Student: What surface does this antibody Fv cover?

Tutor: It covers a largely helical face of an acyl carrier protein from Prevotellaceae, along with a neighbouring loop. The patch mixes hydrophobic side chains with polar and charged ones.

Student: Here is the target sequence: MSRQQEIAQIVLEILEEPISEKSINEIINSQNITDMGMTSLNMVMFIVELENKYDCKIDITGLCTKDMHTVAGWCKLIDKVITK

And here is the starting design: VH: EVKLHQSGAELVNPGASVKISCKAPGYLAWFLTIEWVKQRPGHGLEWIGEILPSSGKTNYNEKFKDKATFTADTSSNTAYMQLSSLTSDDSAVYYCAKLPFVYWGQGTTVTVSS VL: DIELTQSPSSMYASLGERVTITCKASQDVRKVLNWFQQKPGKSPKTLIYHTNKLADGVPSRFSGSGSGQDYSLIISSLEFEDMGIYYCLQFYKLPFTFGGGTKLELK

Folding the sequences together gives this model.
Amino acid sequence: MSRQQEIAQIVLEILEEPISEKSINEIINSQNITDMGMTSLNMVMFIVELENKYDCKIDITGLCTKDMHTVAGWCKLIDKVITK
Amino acid sequence: EVKLHQSGAELVNPGASVKISCKAPGYLAWFLTIEWVKQRPGHGLEWIGEILPSSGKTNYNEKFKDKATFTADTSSNTAYMQLSSLTSDDSAVYYCAKLPFVYWGQGTTVTVSS
Amino acid sequence: DIELTQSPSSMYASLGERVTITCKASQDVRKVLNWFQQKPGKSPKTLIYHTNKLADGVPSRFSGSGSGQDYSLIISSLEFEDMGIYYCLQFYKLPFTFGGGTKLELK
């Protein structure tokens, strides 16, 4: 799976939604995942799951707010953190 | 170092209103909620409620829904809590926080005089 | 409302001692629980988030564990600077609630 697909799957798991090629693509293509139920609480769980999956520490103080709305933005952040 | 900066202490009369500000650095993610917390000696900590600055969506603790009103101004990175119809029970230190990593403000002491 | 009961409410401990503070929730909080420290006249400082994640800048002698309704904060070897009041906080379910606190004093 691509990193975008991996991240989208985590979003679906946290939202307790069915995982399919269609639902993964809906998350990947979303312009704002907070509109899909990724609230502040779910975002905590999301960040924790990302840290666990990629064995990293995520510092949200360095994040661009618009990037955190999309799977692509989170993918960019994770790629930056793990290649450091 | 304090990550969130709150407005200064307030000495106010019973029945008045007060508005507390909480300013975050521009680099903090504003799609996450700002939490408001009340602390009184002997009464512990109480969650007042939260605001999601990006949408303006609020959740209030039922205990405080008629006492507190939240607003936010994303252009100035500032959240506000207004406390109305003040009584001596409202004398407390009020904190803003950004959950769940819990960046806390320094606190704002409100003293309601007689 | 989810009630958080901390034990003990206060305690004395010696330098270098292992300290354990517990937080029991009235229902499952799915590990969505933080620990923070507050010293007199200071704002809270988060130590542990999401049960067992160490917050940035917090010494490694602090750790957390738990699941379901039962959570613990552990200080492996008490230092003088660790005195203060410790609180748990759940933010799994509205309204978010705090434990009553555990005051930790040097013996």
């Amino acid at each position: 799976m691509s990193r975008q697909q991996e991240i989208a799957q985590i979003v679906l798991e946290i939202l307790e939604e069915p995982i399919s090629e269609k639902s993964i693509n809906e998350i990947i293509n979303s312009q704002n995942i907070t509109d899909m139920g990724m609230t502040s609480l779910n975002m905590v769980m999301f960040i924790v799951e990302l840290e666990n999956k990629y064995d990293c520490k995520i510092d949200i103080t360095g994040l661009c707010t618009k990037d955190m709305h999309t799977v692509a933005g989170w993918c960019k952040l994770i790629d930056k953190v793990i290649t450091k | 170092e304090v990550k969130l900066h709150q407005s200064g202490a307030e000495l106010v009369n019973p029945g008045a209103s007060v508005k507390i500000s909480c300013k975050a650095p521009g680099y903090l993610a504003w799609f996450l909620t700002i939490e408001w917390v009340k602390q009184r000696p002997g009464h512990g900590l109480e969650w007042i409620g939260e605001i999601l600055p990006s949408s303006g969506k609020t959740n209030y603790n039922e205990k405080f829904k008629d006492k507190a009103t939240f607003t936010a101004d994303t252009s100035s990175n500032t959240a506000y809590m207004q406390l109305s119809s003040l009584t001596s029970d409202d004398s407390a230190v009020y904190y803003c926080a950004k959950l769940p990593f819990v960046y806390w403000g320094q606190g704002t002491t409100v003293t309601v005089s007689s | 409302d989810i009630e958080l009961t901390q034990s003990p409410s206060s305690m004395y401990a010696s330098l270098g001692e292992r300290v354990t503070i517990t937080c029991k929730a009235s229902q499952d909080v799915r590990k969505v629980l933080n620990w923070f420290q507050q010293k007199p006249g200071k704002s809270p400082k988060t130590l542990i988030y999401h049960t067992n994640k160490l917050a940035d800048g917090v010494p490694s002698r602090f750790s957390g564990s738990g699941s379901g309704q039962d959570y613990s904060l552990i200080i492996s070897s008490l230092e003088f600077e660790d005195m203060g009041i410790y609180y748990c906080l759940q933010f799994y379910k509205l309204p978010f609630t705090f434990g009553g606190g555990t005051k930790l004093e040097l013996k």

How do we follow the mutations?

Tutor: H: and L: mark the binder's heavy and light chains, and residues without a prefix are the target's. Numbering runs sequentially along each chain. Each step mutates the parent, meaning the best design so far. Every effect rests on a model's assessment of the interface, so both structures and outcomes are computed rather than measured.

Student: What happens with T to S at position H:33 and Y to R at position H:103?

Tutor: The pair is predicted to be harmful, so the parent stays. H:T33 rests against S40 and hydrogen-bonds to it through both backbone and side chain, while H:Y103 lies against I60 and T61. The variant has no reliable placement. Losing a methyl group and trading an aromatic ring for a charge could each cost packing.

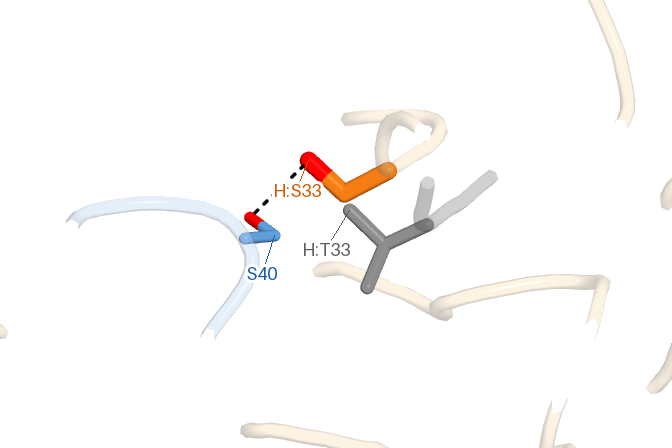
T to S at position H:33 near S40, with the old side chain gray, the new one orange and the target's residues blue. In every panel, a dashed line is a polar contact in that particular model; a bond that most other predictions lack is treated as absent in the text.

Student: And A to S at position H:29 with P to D at position H:100?

Tutor: That is a predicted loss. H:A29 only grazes T65, whereas H:P100 sits against V44. The model cannot settle on a complex, but a plausible cause is the cost of stripping water from aspartate beside a hydrophobic valine.

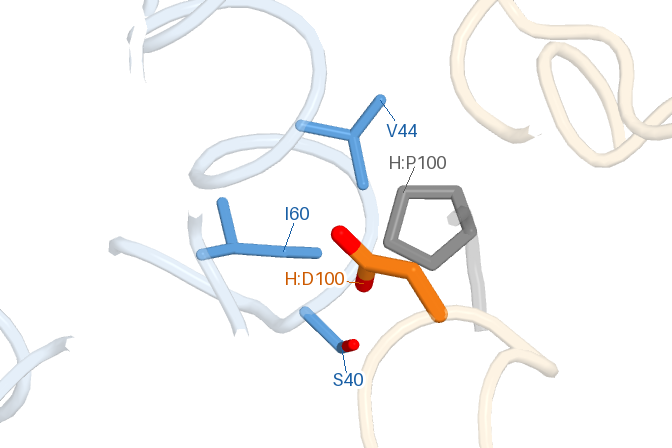
P to D at position H:100, with S40, V44 and I60.

Student: What about L to W at position H:28 and Y to K at position L:49?

Tutor: The variant is less likely to bind, by the model. In the parent, H:L28 contacts T61 and the framework residue L:Y49 hydrogen-bonds to E51. Lysine might seem a natural partner for E51, but no trustworthy arrangement emerges. Tryptophan's bulk or the missing tyrosine could be responsible.

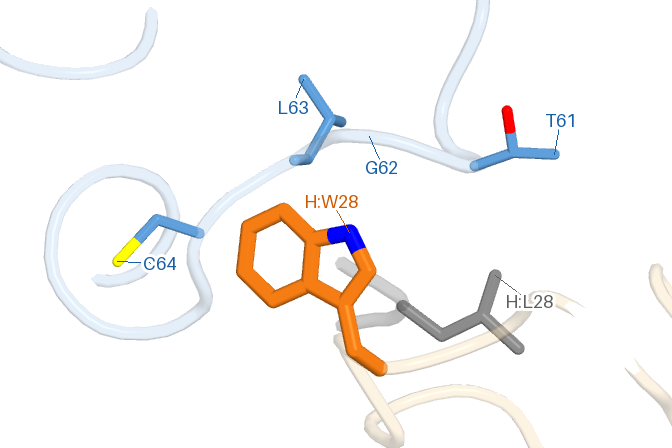
L to W at position H:28, with T61, G62, L63 and C64.

Student: How about S to E at position H:54 and L to Y at position H:99?

Tutor: The predicted effect is positive, and this becomes the parent. Neither old residue has a steady target contact. Now H:E54 in CDR-H2 hydrogen-bonds to H69, and H:Y99 in CDR-H3 lies against V44, I47 and I60, a hydrophobic patch suited to a broad ring. Either addition may help offset the packing lost between H:F31 and H69 and between H:Y103 and T61.

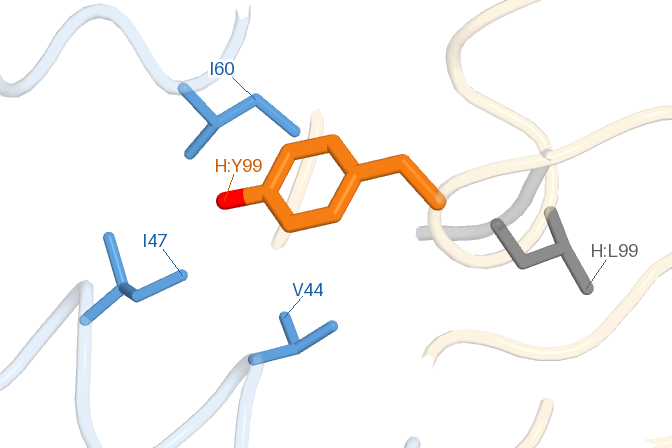
L to Y at position H:99, with V44, I47 and I60.

Student: What comes of L to T at position H:28 with A to W at position L:55?

Tutor: It is a predicted gain, and both are carried forward. H:L28 only brushes T61 in this parent, whereas H:T28 hydrogen-bonds through its backbone to T65. H:W30 swaps packing on T65 for a backbone hydrogen bond, and H:F31 gains contact there too. H:Y99 gains S40 but loses I60. Position L:55 grazes K57 before and after, so a better seating of CDR-H1 is the likelier explanation, though neither mutation is isolated.

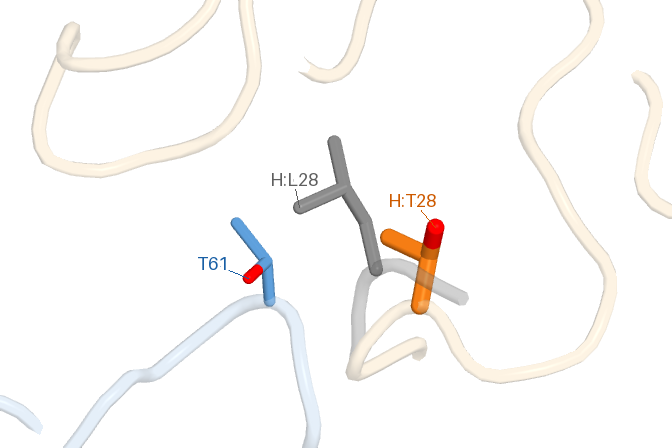
L to T at position H:28, with T61.

Student: And W to G at position H:30 with Y to R at position H:99?

Tutor: The predicted loss is large. In the parent, the H:W30 backbone bonds to T65, while H:Y99 contacts S40, L41 and V44 and hydrogen-bonds to the L41 backbone. The variant cannot be placed confidently. Glycine may loosen CDR-H1, and arginine brings a charge to a mostly nonpolar patch.

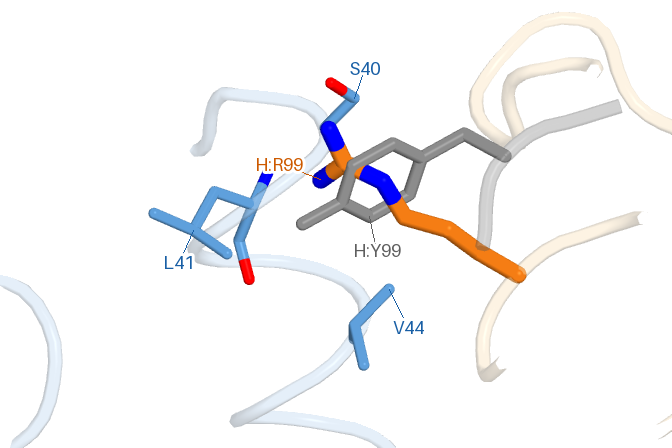
Y to R at position H:99, with S40, L41 and V44.

Student: What about Y to G at position H:99 and Y to F at position H:103?

Tutor: The predicted effect is negative. The binder shifts, and H:G99 merely skims S40. H:F103 lacks the hydroxyl for the parent's hydrogen bond to T61 and leans on I60 instead. H:P100 picks up S40 and L41, but H:T28 and H:W30 lose their backbone bonds to T65. Changes in one loop can apparently unseat another.

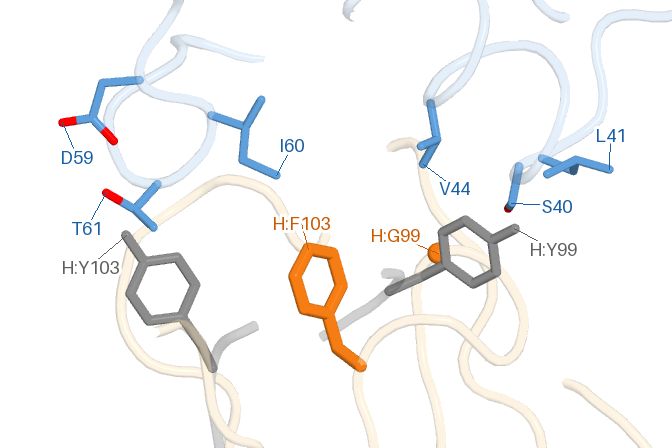
Y to G at position H:99 and Y to F at position H:103, with S40, L41, V44, D59, I60 and T61.

Student: How does P to D at position H:100 fare with V to K at position L:32?

Tutor: It is predicted to be very harmful. H:P100 contacts V44 and I60, and L:V32 in CDR-L1 contacts L41. Both mutations put charges where nonpolar groups meet, and no dependable complex results. Aspartate at H:100 has now lost with different companions, which suggests, without proving, that it suits this surface poorly.

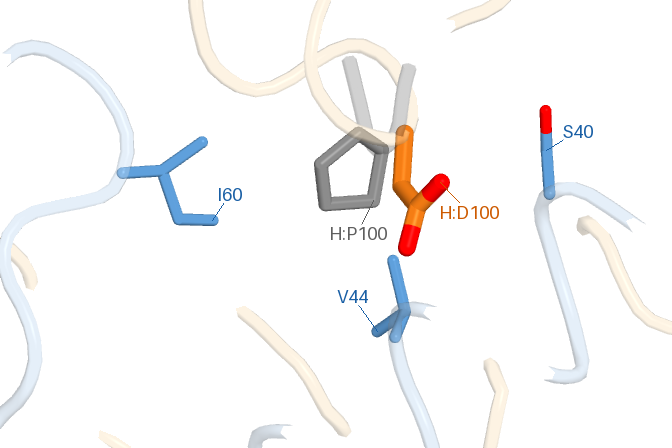
P to D at position H:100, laid onto the parent's pose, with S40, V44 and I60.

Student: And A to Y at position H:29 with Y to L at position H:103?

Tutor: That design is much less likely to bind, by the model. H:A29 lightly touches I60, L63 and T65, so tyrosine may be too big for the space. Leucine at H:103 cannot reproduce tyrosine's hydrogen bond to T61. These are inferences from the parent, since the variant's position is uncertain.

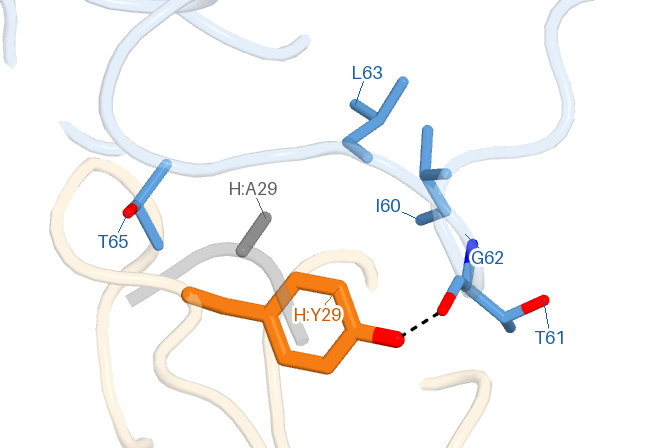
A to Y at position H:29, with I60, T61, G62, L63 and T65.

Student: What do F to W at position H:31 and Y to D at position H:99 do?

Tutor: They give a large predicted loss. H:F31 nestles among M43, L63, T65, M68 and W74, where a larger ring might not fit. Aspartate at H:99 replaces the ring against S40, L41 and V44 with a short, charged group. There is no reliable structure to show the new contacts.

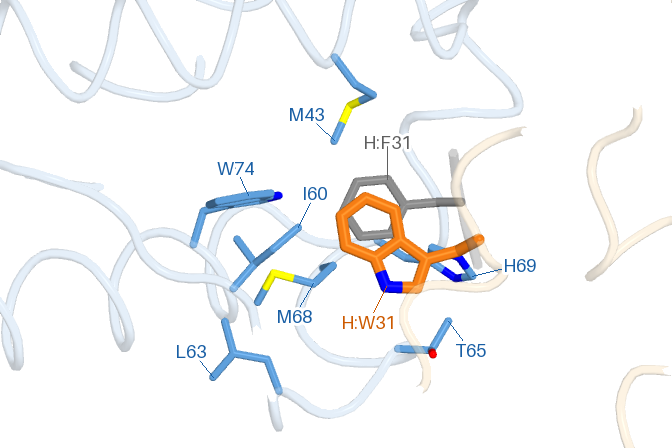
F to W at position H:31, with M43, I60, L63, T65, M68, H69 and W74.

Student: What about I to E at position H:34 and L to P at position L:94?

Tutor: The predicted gain is large, and this becomes the parent. Neither position, in CDR-H1 and CDR-L3 respectively, steadily touches the target before or after. Elsewhere, H:Y27 gains packing on I60, H:T28 hydrogen-bonds to the L63 backbone and H:W30 settles against T65, while H:Y99 loses S40. The mutations may reshape the loops, but direct contacts do not explain the result.

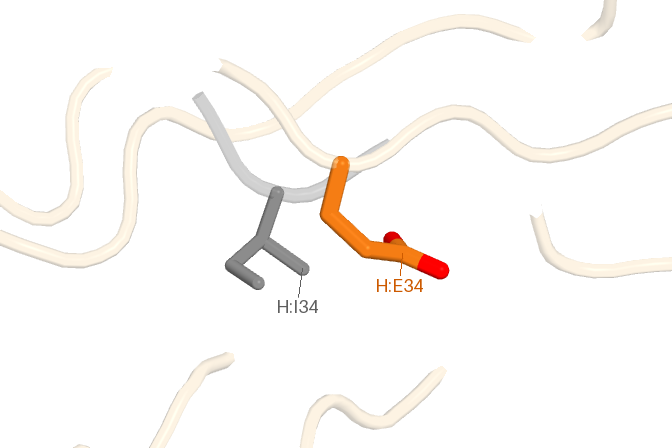
I to E at position H:34, with no target residue close enough to be drawn.

Student: And T to K at position H:28 with F to H at position L:91?

Tutor: This step is predicted to be harmful. H:K28 bonds to T65 through its backbone but loses threonine's bond to L63. L:H91 only brushes L41, where phenylalanine packs. Some new contacts form, but H:Y27 loses I60, H:F31 loses W74 and H:L32 loses M43. A short hydroxyl-bearing side chain may suit the target's loop better, and a nonpolar ring may suit L41.

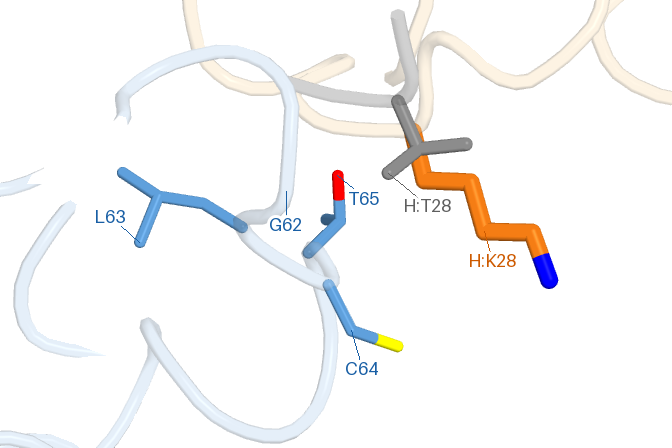
T to K at position H:28, with G62, L63, C64 and T65.

Student: What follows from T to Q at position H:33 and Y to V at position H:99?

Tutor: The predicted effect is strongly negative. H:Q33 rests on S40 and keeps the backbone hydrogen bond, but the side-chain bond is gone. H:V99 reaches I60 without tyrosine's contacts to V44 and I47, hinting that size matters here as well as hydrophobicity. The salt bridge from L:K53 to E51 also disappears.

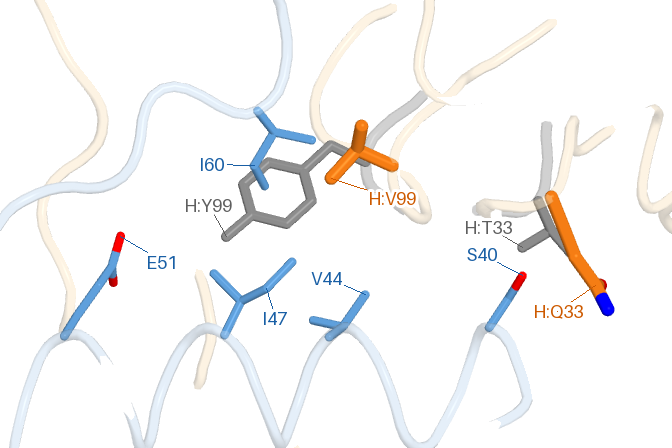
Y to V at position H:99 and T to Q at position H:33, with S40, V44, I47, E51 and I60.

Student: How about G to K at position H:26 and L to E at position H:32?

Tutor: By the model, binding is far less likely. H:G26 makes a backbone-to-backbone hydrogen bond with G62, and H:L32 lies against M43. The variant finds no convincing placement. Lysine may disfavor a backbone shape that glycine allows, and glutamate is probably a poor neighbour for methionine.

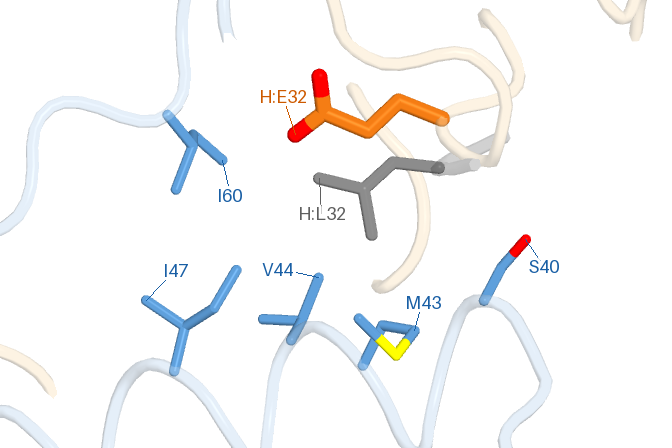
L to E at position H:32, with S40, M43, V44, I47 and I60.

Student: And L to G at position H:32 with Y to P at position L:49?

Tutor: That is a large predicted loss. Glycine removes the side chain that meets M43. Proline removes a tyrosine that covers V48 and hydrogen-bonds to E51 and K57, and it might distort the framework strand. Both chains stand to lose contacts, although the new complex is too uncertain to inspect.

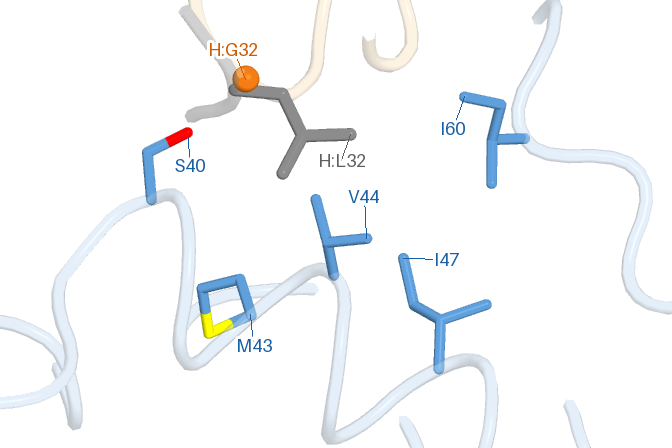
L to G at position H:32, laid onto the parent's pose, with S40, M43, V44, I47 and I60.

Student: What happens with T to R at position H:33 and F to L at position L:91?

Tutor: The pair is predicted to be very harmful. Arginine may be too long for threonine's close hydrogen bonding with S40. Leucine stays hydrophobic but may not meet L41 as L:F91 does. The model offers no dependable arrangement for checking either idea.

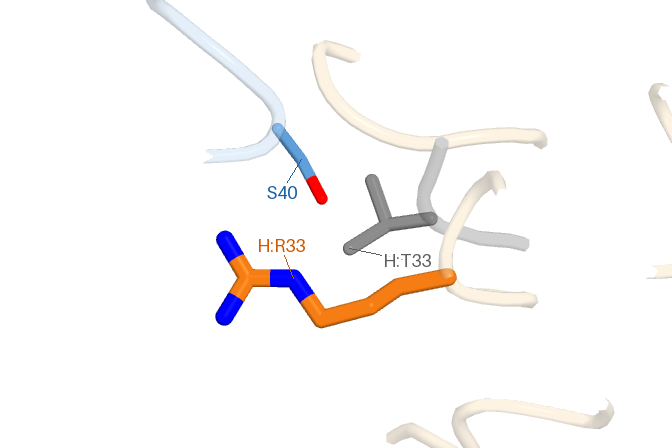
T to R at position H:33, with S40.

Student: What about F to H at position H:31 and T to H at position H:33?

Tutor: The predicted effect is strongly negative. H:H33 retains both hydrogen bonds to S40. H:H31, however, contacts M68 and H69, giving up phenylalanine's packing on M43, T65 and W74. H:Y27 also loses I60, and H:T28 loses its bond to L63. The more polar ring at H:31 is the likelier cause, though the step does not separate the mutations.

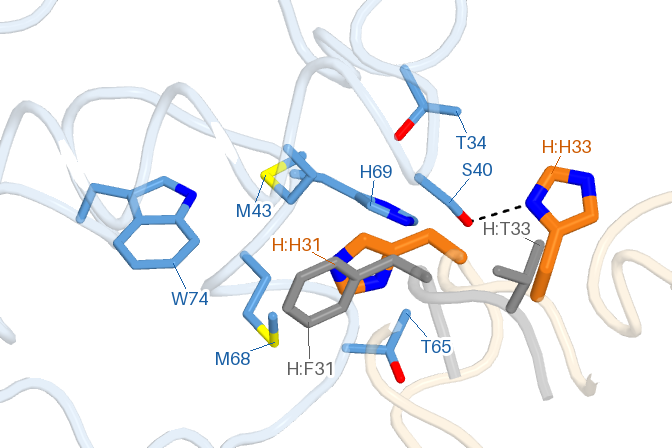
F to H at position H:31 and T to H at position H:33, with T34, S40, M43, T65, M68, H69 and W74.

Student: Which design comes out best overall?

Tutor: It is the parent carrying H:T28, H:E34, H:E54, H:Y99, L:W55 and L:P94, a large predicted gain over the start with a confidently modelled interface. Its sequence is: VH: EVKLHQSGAELVNPGASVKISCKAPGYTAWFLTEEWVKQRPGHGLEWIGEILPESGKTNYNEKFKDKATFTADTSSNTAYMQLSSLTSDDSAVYYCAKYPFVYWGQGTTVTVSS VL: DIELTQSPSSMYASLGERVTITCKASQDVRKVLNWFQQKPGKSPKTLIYHTNKLWDGVPSRFSGSGSGQDYSLIISSLEFEDMGIYYCLQFYKPPFTFGGGTKLELK

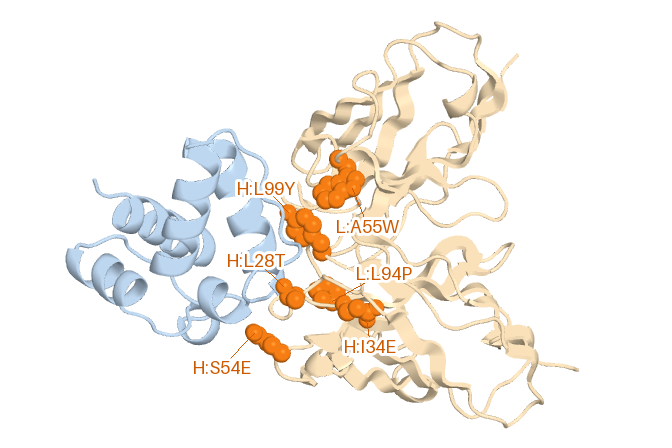
The whole final complex, with the target pale blue, the binder pale orange and the side chains that differ from the start as orange spheres.

Student: So what does this target want from a binder?

Tutor: The predictions favor a hydrophobic centre. That means aromatic H:F31 against M43, M68 and W74, aromatic H:Y99 across V44, I47 and I60, and nonpolar support from H:L32 on M43, H:P100 on V44, and L:V32 and L:F91 on L41.

Around it they favor well-matched polar partners: threonines at H:28 for the L63 backbone and H:33 for S40, glutamate at H:54 for H69, and L:Y49 and L:K53 for E51. Along the target's loop, they favor keeping H:G26 and H:A29 small and H:Y103 beside T61. H:E34 and L:P94 are worth keeping together despite having no steady contact.

Because the mutations come in pairs, each single-position preference is an inference. Still, the predictions argue against putting charges in the hydrophobic centre, shrinking its side chains, or adding bulk at H:29, H:31 and H:33.